A surface built from strands, a helix and loops poses a mixed chemical problem: a binder must cover nonpolar side chains while compensating the backbone groups and charges that it takes out of water. The surface here belongs to a DUF4245 domain-containing protein from Mycobacteriaceae, and the binder is an antibody Fv.

Target: MSSRIGYLAPSGKYLSLTQSNADEAALVASIKPESYASGTQDVDGVTWVVYESSDPEPVWTTKLSGPAQVAITGAGGTDEYRTLASATQKQSPLPIKRP

Starting Fv: VH: QVQLVQSGAEVKKPGSSVKVSCKASGYNFVLYAIHWVRQAPGQGLEWMGEILLVFDKIDYNQRFKGRVTITADESTSTAYMELSSLRSEDTAVYYCARDVDEGGYGLGIWGQGTLVTVSS VL: DIVMTQTPLSLSVTPGQPASISCRSSQSLLASDGFTLLHWYLQKPGQSPQLLIYEASNRASGVPDRFSGSGSGTDFTLKISRVEAEDVGVYYCMQSVEYPPTFGQGTKLEIK

In silico complex, binder last:
Amino acid sequence: MSSRIGYLAPSGKYLSLTQSNADEAALVASIKPESYASGTQDVDGVTWVVYESSDPEPVWTTKLSGPAQVAITGAGGTDEYRTLASATQKQSPLPIKRP
Amino acid sequence: QVQLVQSGAEVKKPGSSVKVSCKASGYNFVLYAIHWVRQAPGQGLEWMGEILLVFDKIDYNQRFKGRVTITADESTSTAYMELSSLRSEDTAVYYCARDVDEGGYGLGIWGQGTLVTVSS
Amino acid sequence: DIVMTQTPLSLSVTPGQPASISCRSSQSLLASDGFTLLHWYLQKPGQSPQLLIYEASNRASGVPDRFSGSGSGTDFTLKISRVEAEDVGVYYCMQSVEYPPTFGQGTKLEIK
Repeated sequence: MSSRIGYLAPSGKYLSLTQSNADEAALVASIKPESYASGTQDVDGVTWVVYESSDPEPVWTTKLSGPAQVAITGAGGTDEYRTLASATQKQSPLPIKRP
Repeated sequence: QVQLVQSGAEVKKPGSSVKVSCKASGYNFVLYAIHWVRQAPGQGLEWMGEILLVFDKIDYNQRFKGRVTITADESTSTAYMELSSLRSEDTAVYYCARDVDEGGYGLGIWGQGTLVTVSS
Repeated sequence: DIVMTQTPLSLSVTPGQPASISCRSSQSLLASDGFTLLHWYLQKPGQSPQLLIYEASNRASGVPDRFSGSGSGTDFTLKISRVEAEDVGVYYCMQSVEYPPTFGQGTKLEIK
């Protein structure tokens, strides 16, 4: 089960936020196949794992309480990823329906 | 449960302003746009504007020529729409609404509406 | 602004019979990201509008499967396979492909 929100960021570039009950590997693979974990970003004390692939748009992902895996991807800049990550960490974006 | 609850009905004189509130609950307020739509008696729906806090994005229907101001307070999860220089034709029910959550742009959650009556 | 034109403006339907509402736009509703940004709402008497169909053909959560949406480009149709008494109200189409989003003038559905 997942939810997705699309954004037109201030740069004019698209960003996507996905929330899922899948684990990290499954969610990232569904967004960017053949990705690898390349590093991390710390956003207000929460660690986001950064995945890269041949696609220039990275995937940032973390597990939030409740529990929910979330992911951010798109053509926006790092500051826009961080803005969206910071807002997401405050609350889960949506309730995840259990099967 | 996702819910939008609006402030109560208002009666206003021409030339004055009205500010309608829309309190959101049950979801992450800053991540979704709040839209304002109005409906004059016996008439159709008219989009007024939207606010999306995560990116400080506010868009207005230019038909209102700067008479509409949309704001929000993250700490109370409340959006506001203020319409100034009221005229009798501004008599309408004013709705707030939120986007559907599958990346669509359809307005999936609606407030109960606020009747604003402008009369001398 | 994109003009949205609905036909008919009013229809009266015997319970159990199908109904069909047309919406035409003055320009294509196909967005650059490939989505068709046409949505349908029902406003029952005395109530707020409620979303029925988003992106031309997707039923919103909780909407019965007797409601279906179809169409592309500038021509769209909402169908109700078997009209029920609870379907009474005014139906609106809306585009969100460009600012400002605009609505059709509405189609009033009545039971006869």

All structures and effects described here are computed predictions, not measurements. Binder residues carry the label HC (heavy chain) or LC (light chain), and unlabelled residues are the target's. Numbering is sequential along each chain. Each mutant is made from, and compared with, the template, meaning the best design so far.

## Mutant 1: HC Leu31Thr

With HC Leu31Thr, predicted binding worsens greatly. The leucine, in CDR-H1, rests against target Leu17 and Pro93 while its backbone hydrogen-bonds to Tyr7. The mutant cannot be placed reliably on the target, so we can only infer that threonine is too short and polar for this patch.

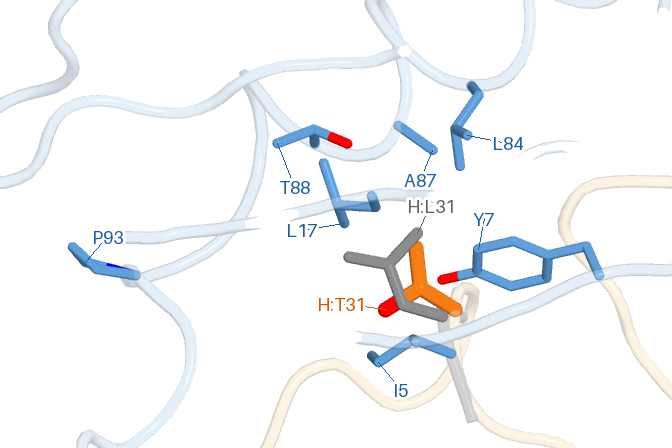
HC Leu31Thr near target Tyr7, Leu17 and Pro93, with the old side chain gray, the new one orange and target residues blue. These views use one predicted model apiece and draw its polar contacts as dashes; the description keeps to bonds found in a majority of the models.

## Mutant 2: HC Val54Phe

The HC Val54Phe mutant is expected to bind more weakly than the template. In CDR-H2, the ring keeps valine's contacts with target Tyr7, Leu84 and Ala87 and adds Thr83. Although the light chain gains polar contacts, neighbouring HC Phe55 loses Tyr7 and CDR-H1 loosens, suggesting that the extra bulk shifts the fit.

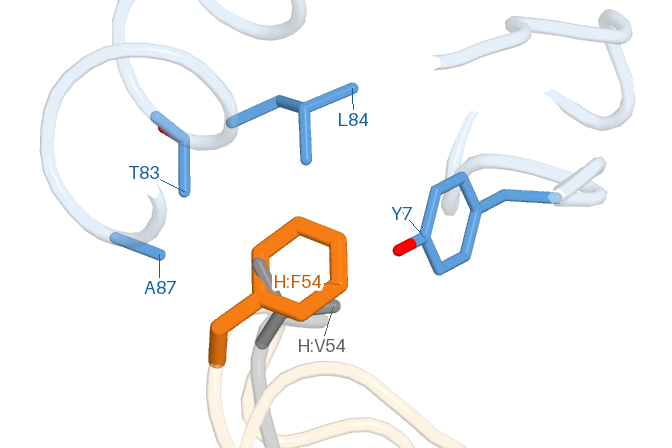
HC Val54Phe beside target Tyr7, Thr83, Leu84 and Ala87.

## Mutant 3: HC Asp99Leu

Computed affinity after HC Asp99Leu turns out higher. The CDR-H3 aspartate has no stable target partner, whereas leucine grazes Gly6, and HC Leu31 gains contact with Thr88. Removing a charge near the interface may make it easier to shed water. The replacement enters the template.

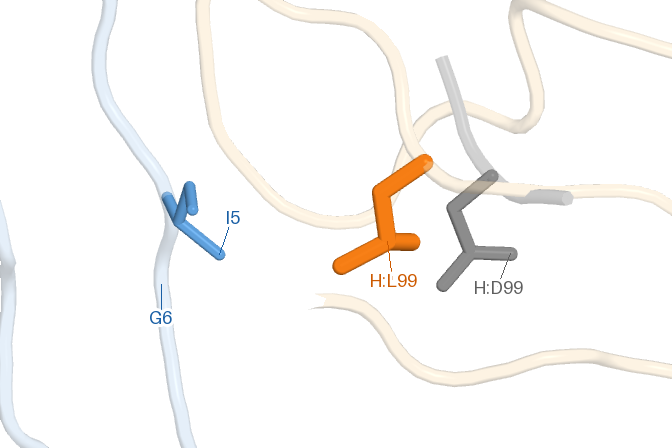
HC Asp99Leu near target Ile5 and Gly6.

## Mutant 4: HC Tyr105Leu

HC Tyr105Leu worsens predicted binding. Leucine keeps this CDR-H3 tyrosine's contacts with target Gly6 and Tyr14 and adds Tyr7. Other contacts form too, but HC Leu31 leaves Leu17 and Thr88, and HC Asn28 loses its hydrogen bond to Ala87. These losses in CDR-H1 may outweigh the gains.

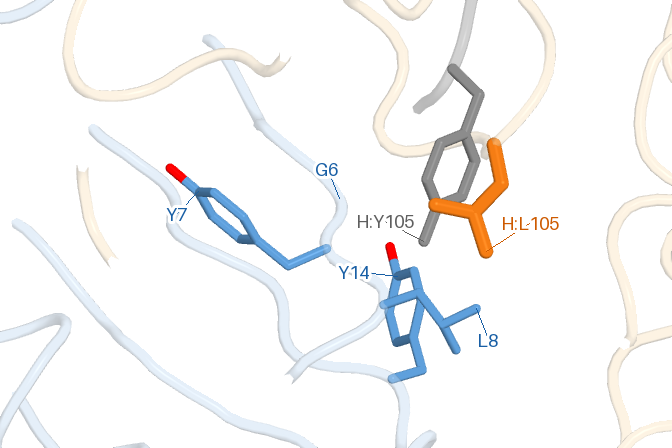
HC Tyr105Leu with target Gly6, Tyr7 and Tyr14.

## Mutant 5: HC Tyr105Asp

HC Tyr105Asp is expected to bind about as well as the template, which is retained. Aspartate gives up the packing against target Gly6 and Tyr14 and finds no lasting substitute. The contacts do not explain why this is tolerated.

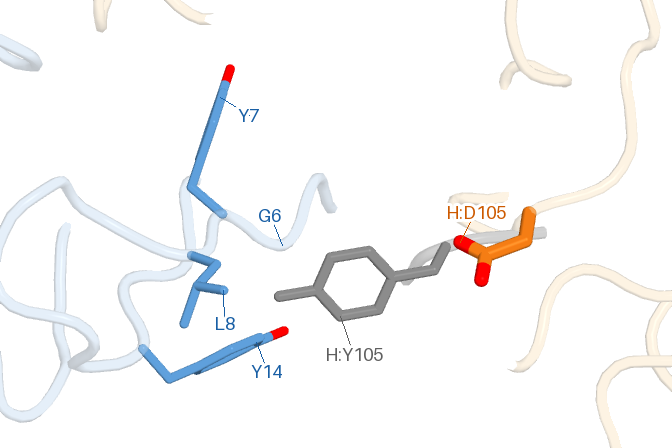
HC Tyr105Asp with target Gly6, Tyr7 and Tyr14.

## Mutant 6: HC Val100Asp

Modelled affinity following HC Val100Asp is higher. Valine only brushes target Arg4, and aspartate has no persistent target contact, so the benefit is probably indirect. HC Tyr32 gains Pro93 and HC Lys57 hydrogen-bonds to the Leu8 backbone, although HC Gly103 loses its backbone bond to Arg4. The replacement is carried forward.

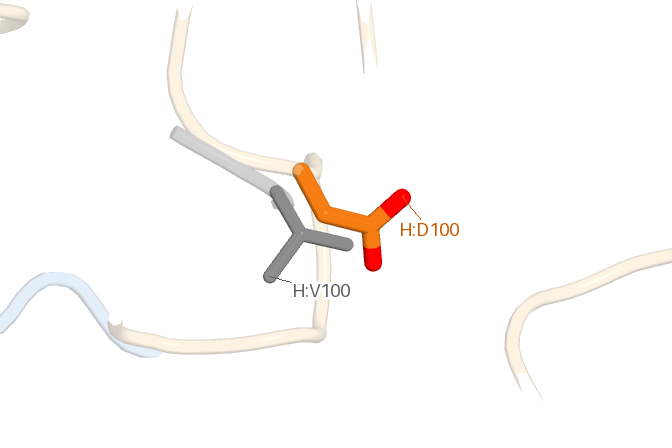
HC Val100Asp, with no target residue near enough to draw.

## Mutant 7: HC Asn28Tyr

With HC Asn28Tyr, binding worsens in the prediction. The asparagine hydrogen-bonds to the target backbone at Ala87, Gln91 and Pro93, where helix gives way to loop. Tyrosine lies against Ala87, Lys90 and Gln91 without those bonds, and HC Leu31 loses much of its original packing. A ring seems a poor exchange for a well-placed amide.

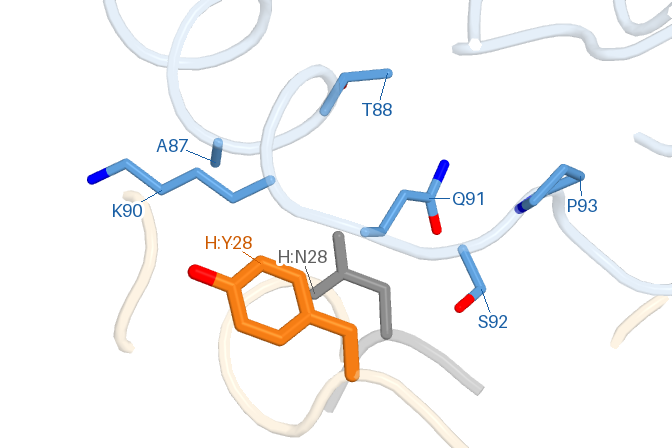
HC Asn28Tyr beside target Ala87, Lys90, Gln91 and Pro93.

## Mutant 8: HC Leu99His

The HC Leu99His mutant is predicted to bind less well than the template. Leucine lightly touches target Ile5 and Gly6, while histidine packs more fully against Ile5. Since leucine outperforms both aspartate and histidine, nonpolar character may matter more here than direct contact.

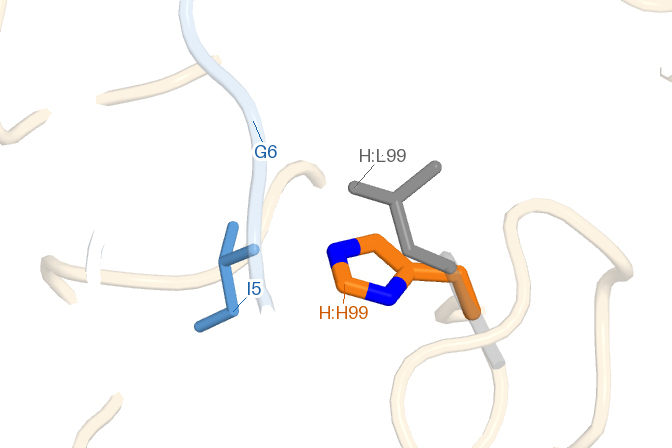
HC Leu99His near target Ile5 and Gly6.

## Mutant 9: HC Tyr105Thr

Predicted affinity after HC Tyr105Thr turns out much lower. Threonine loses the ring's contacts with target Gly6 and Tyr14. Aspartate sheds the same contacts harmlessly in an earlier template, so that loss is an incomplete explanation.

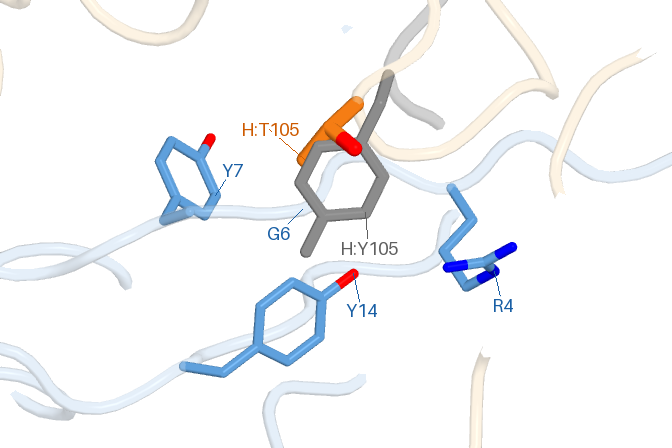
HC Tyr105Thr with target Arg4, Gly6 and Tyr14.

## Mutant 10: HC Tyr32Pro

HC Tyr32Pro sharply worsens modelled binding. The tyrosine covers target Ile5, Pro93 and Leu94, and proline holds none of them. HC Asn28 also loses its hydrogen bonds, suggesting that proline distorts CDR-H1 as well as uncovering a nonpolar patch.

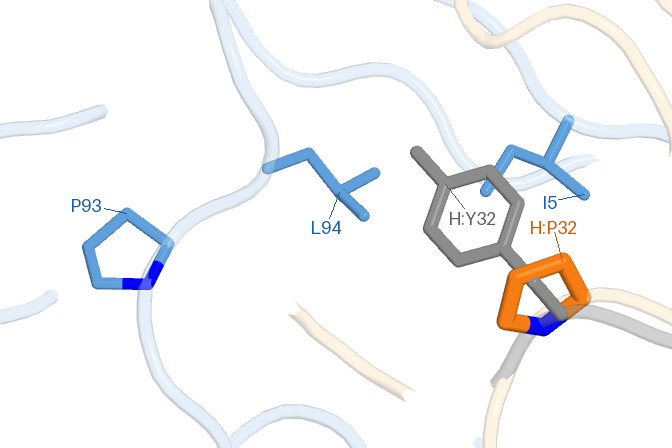
HC Tyr32Pro facing target Ile5, Pro93 and Leu94.

## Mutant 11: HC Phe55Gln

HC Phe55Gln is expected to bind far more weakly than the template. The phenylalanine spans target Tyr7, Ala9 and Pro10 on one side and helical Glu80, Thr83 and Leu84 on the other. No dependable arrangement emerges for the mutant. A flexible, polar amide presumably cannot replace this broad hydrophobic bridge.

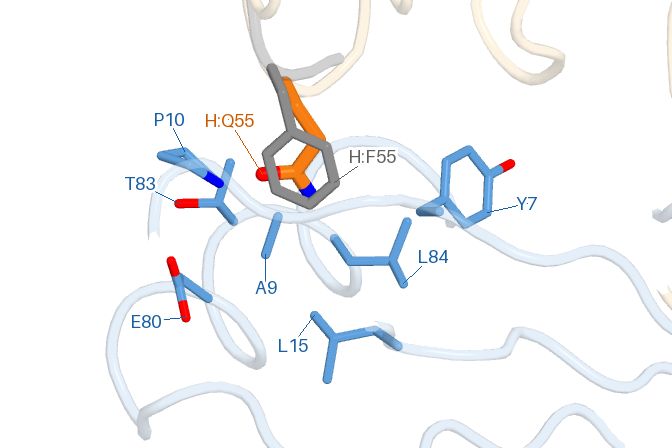
HC Phe55Gln among target Tyr7, Ala9, Pro10, Glu80, Thr83 and Leu84.

## Mutant 12: HC Asp101Met

Computed affinity following HC Asp101Met is much lower. The aspartate sits against target Leu94, whereas methionine only skims Ser3 and Arg4. HC Asn28 also loses its bonds to Gln91 and Pro93, so the aspartate may help seat the binder against that target loop.

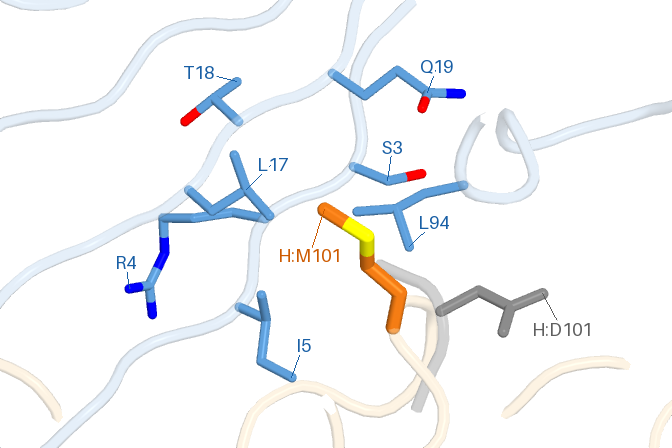
HC Asp101Met near target Ser3, Arg4 and Leu94.

## Mutant 13: LC Asp33Met

With LC Asp33Met, predicted binding worsens markedly. Both side chains meet target Tyr14 from CDR-L1, yet HC Asn28 loses its hydrogen bonds in the mutant. The longer side chain may shift the whole Fv, though the local contacts do not show how.

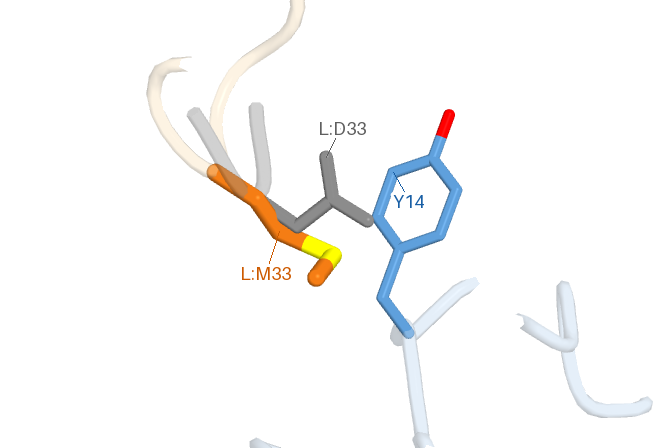
LC Asp33Met beside target Tyr14.

## Mutant 14: HC Tyr32Leu

The HC Tyr32Leu mutant is predicted to bind much more weakly than the template. Leucine keeps target Ile5 but loses Pro93 and Leu94, and the backbone bond between HC Asn28 and Pro93 disappears. Together with the proline result, this suggests that the patch needs the reach of an aromatic ring.

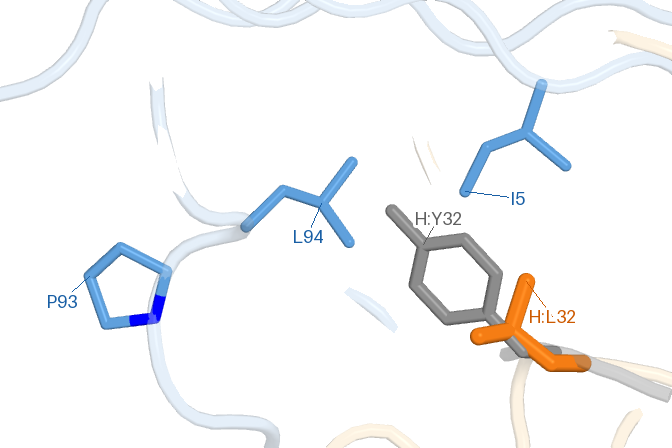
HC Tyr32Leu facing target Ile5, Pro93 and Leu94.

## Mutant 15: HC Tyr105Ile

Modelled affinity after HC Tyr105Ile turns out far lower. Packing against target Gly6 and Tyr14 vanishes, LC Asp33 loses Tyr14, and LC Phe35 loses Arg4. Isoleucine and threonine both branch at the beta carbon, which may strain this loop. The less harmful leucine and aspartate lack that branch, but their different template limits the comparison.

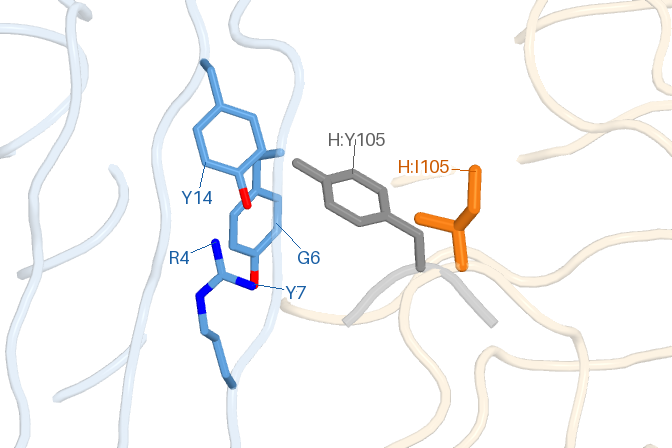
HC Tyr105Ile with target Arg4, Gly6 and Tyr14.

## Mutant 16: LC Asp33Asn

LC Asp33Asn improves predicted binding. Asparagine lies against target Tyr14 just as aspartate does, so contacts alone do not explain the gain. Given the methionine result, the position seems to prefer a short polar group, ideally uncharged. The replacement joins the template.

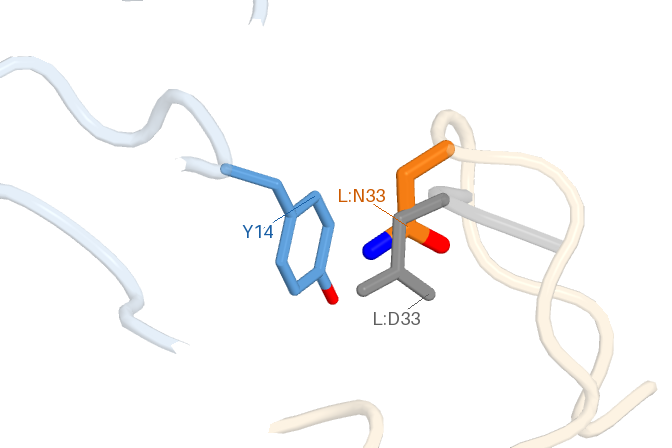
LC Asp33Asn beside target Tyr14.

## Mutant 17: HC Glu102Leu

HC Glu102Leu is expected to bind roughly on par with the template. Glutamate makes glancing contact with target Ser2 and Arg4, while leucine rests on Ser2 and Ser3 and bonds to Arg4 through its backbone. The added contacts bring no clear benefit, and the replacement is not kept.

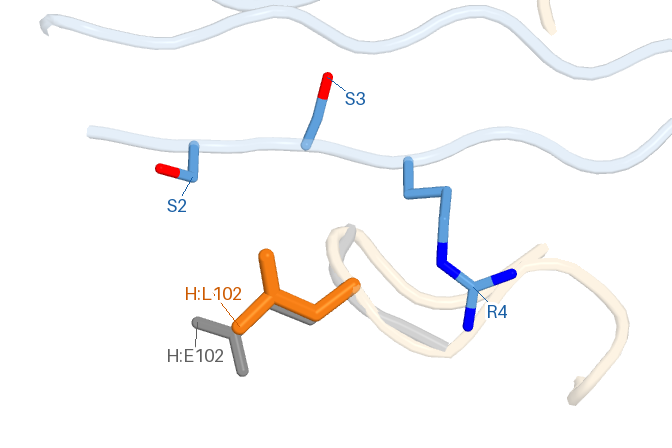
HC Glu102Leu near target Ser2, Ser3 and Arg4.

## The resulting interface

The best design combines HC Asp99Leu, HC Val100Asp and LC Asp33Asn, and is predicted to bind far better than the starting Fv.

Final Fv: VH: QVQLVQSGAEVKKPGSSVKVSCKASGYNFVLYAIHWVRQAPGQGLEWMGEILLVFDKIDYNQRFKGRVTITADESTSTAYMELSSLRSEDTAVYYCARLDDEGGYGLGIWGQGTLVTVSS VL: DIVMTQTPLSLSVTPGQPASISCRSSQSLLASNGFTLLHWYLQKPGQSPQLLIYEASNRASGVPDRFSGSGSGTDFTLKISRVEAEDVGVYYCMQSVEYPPTFGQGTKLEIK

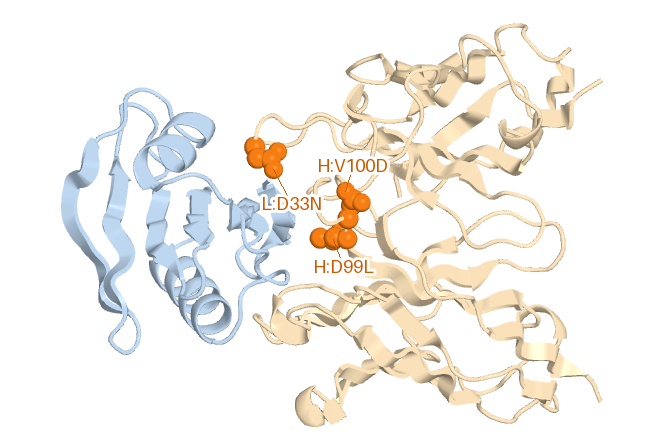
The final complex, with the target pale blue, the binder pale orange and side chains that differ from the start as orange spheres.

In this confidently modelled complex, HC Asp101 and HC Gly104 pair backbone to backbone with the target strand bearing Arg4 and Gly6. LC Glu55 forms a salt bridge with Arg4, while HC Tyr105 and several light-chain residues gather around Tyr14.

The predictions favor a binder that covers the nonpolar patches with leucine at HC 31 and aromatic rings at HC 32 and HC 55, while asparagine at HC 28 hydrogen-bonds to the target backbone. Around these anchors they favor a nonpolar residue at HC 99, aspartate at HC 100 and HC 101, and a small neutral amide at LC 33. They disfavor shrinking the hydrophobic anchors, adding bulk at HC 28 or HC 54, placing methionine at HC 101 or LC 33, and putting leucine or, especially, a beta-branched residue at HC 105. Overall, they favor preserving the anchors and adjusting the charge around them over simply adding contacts.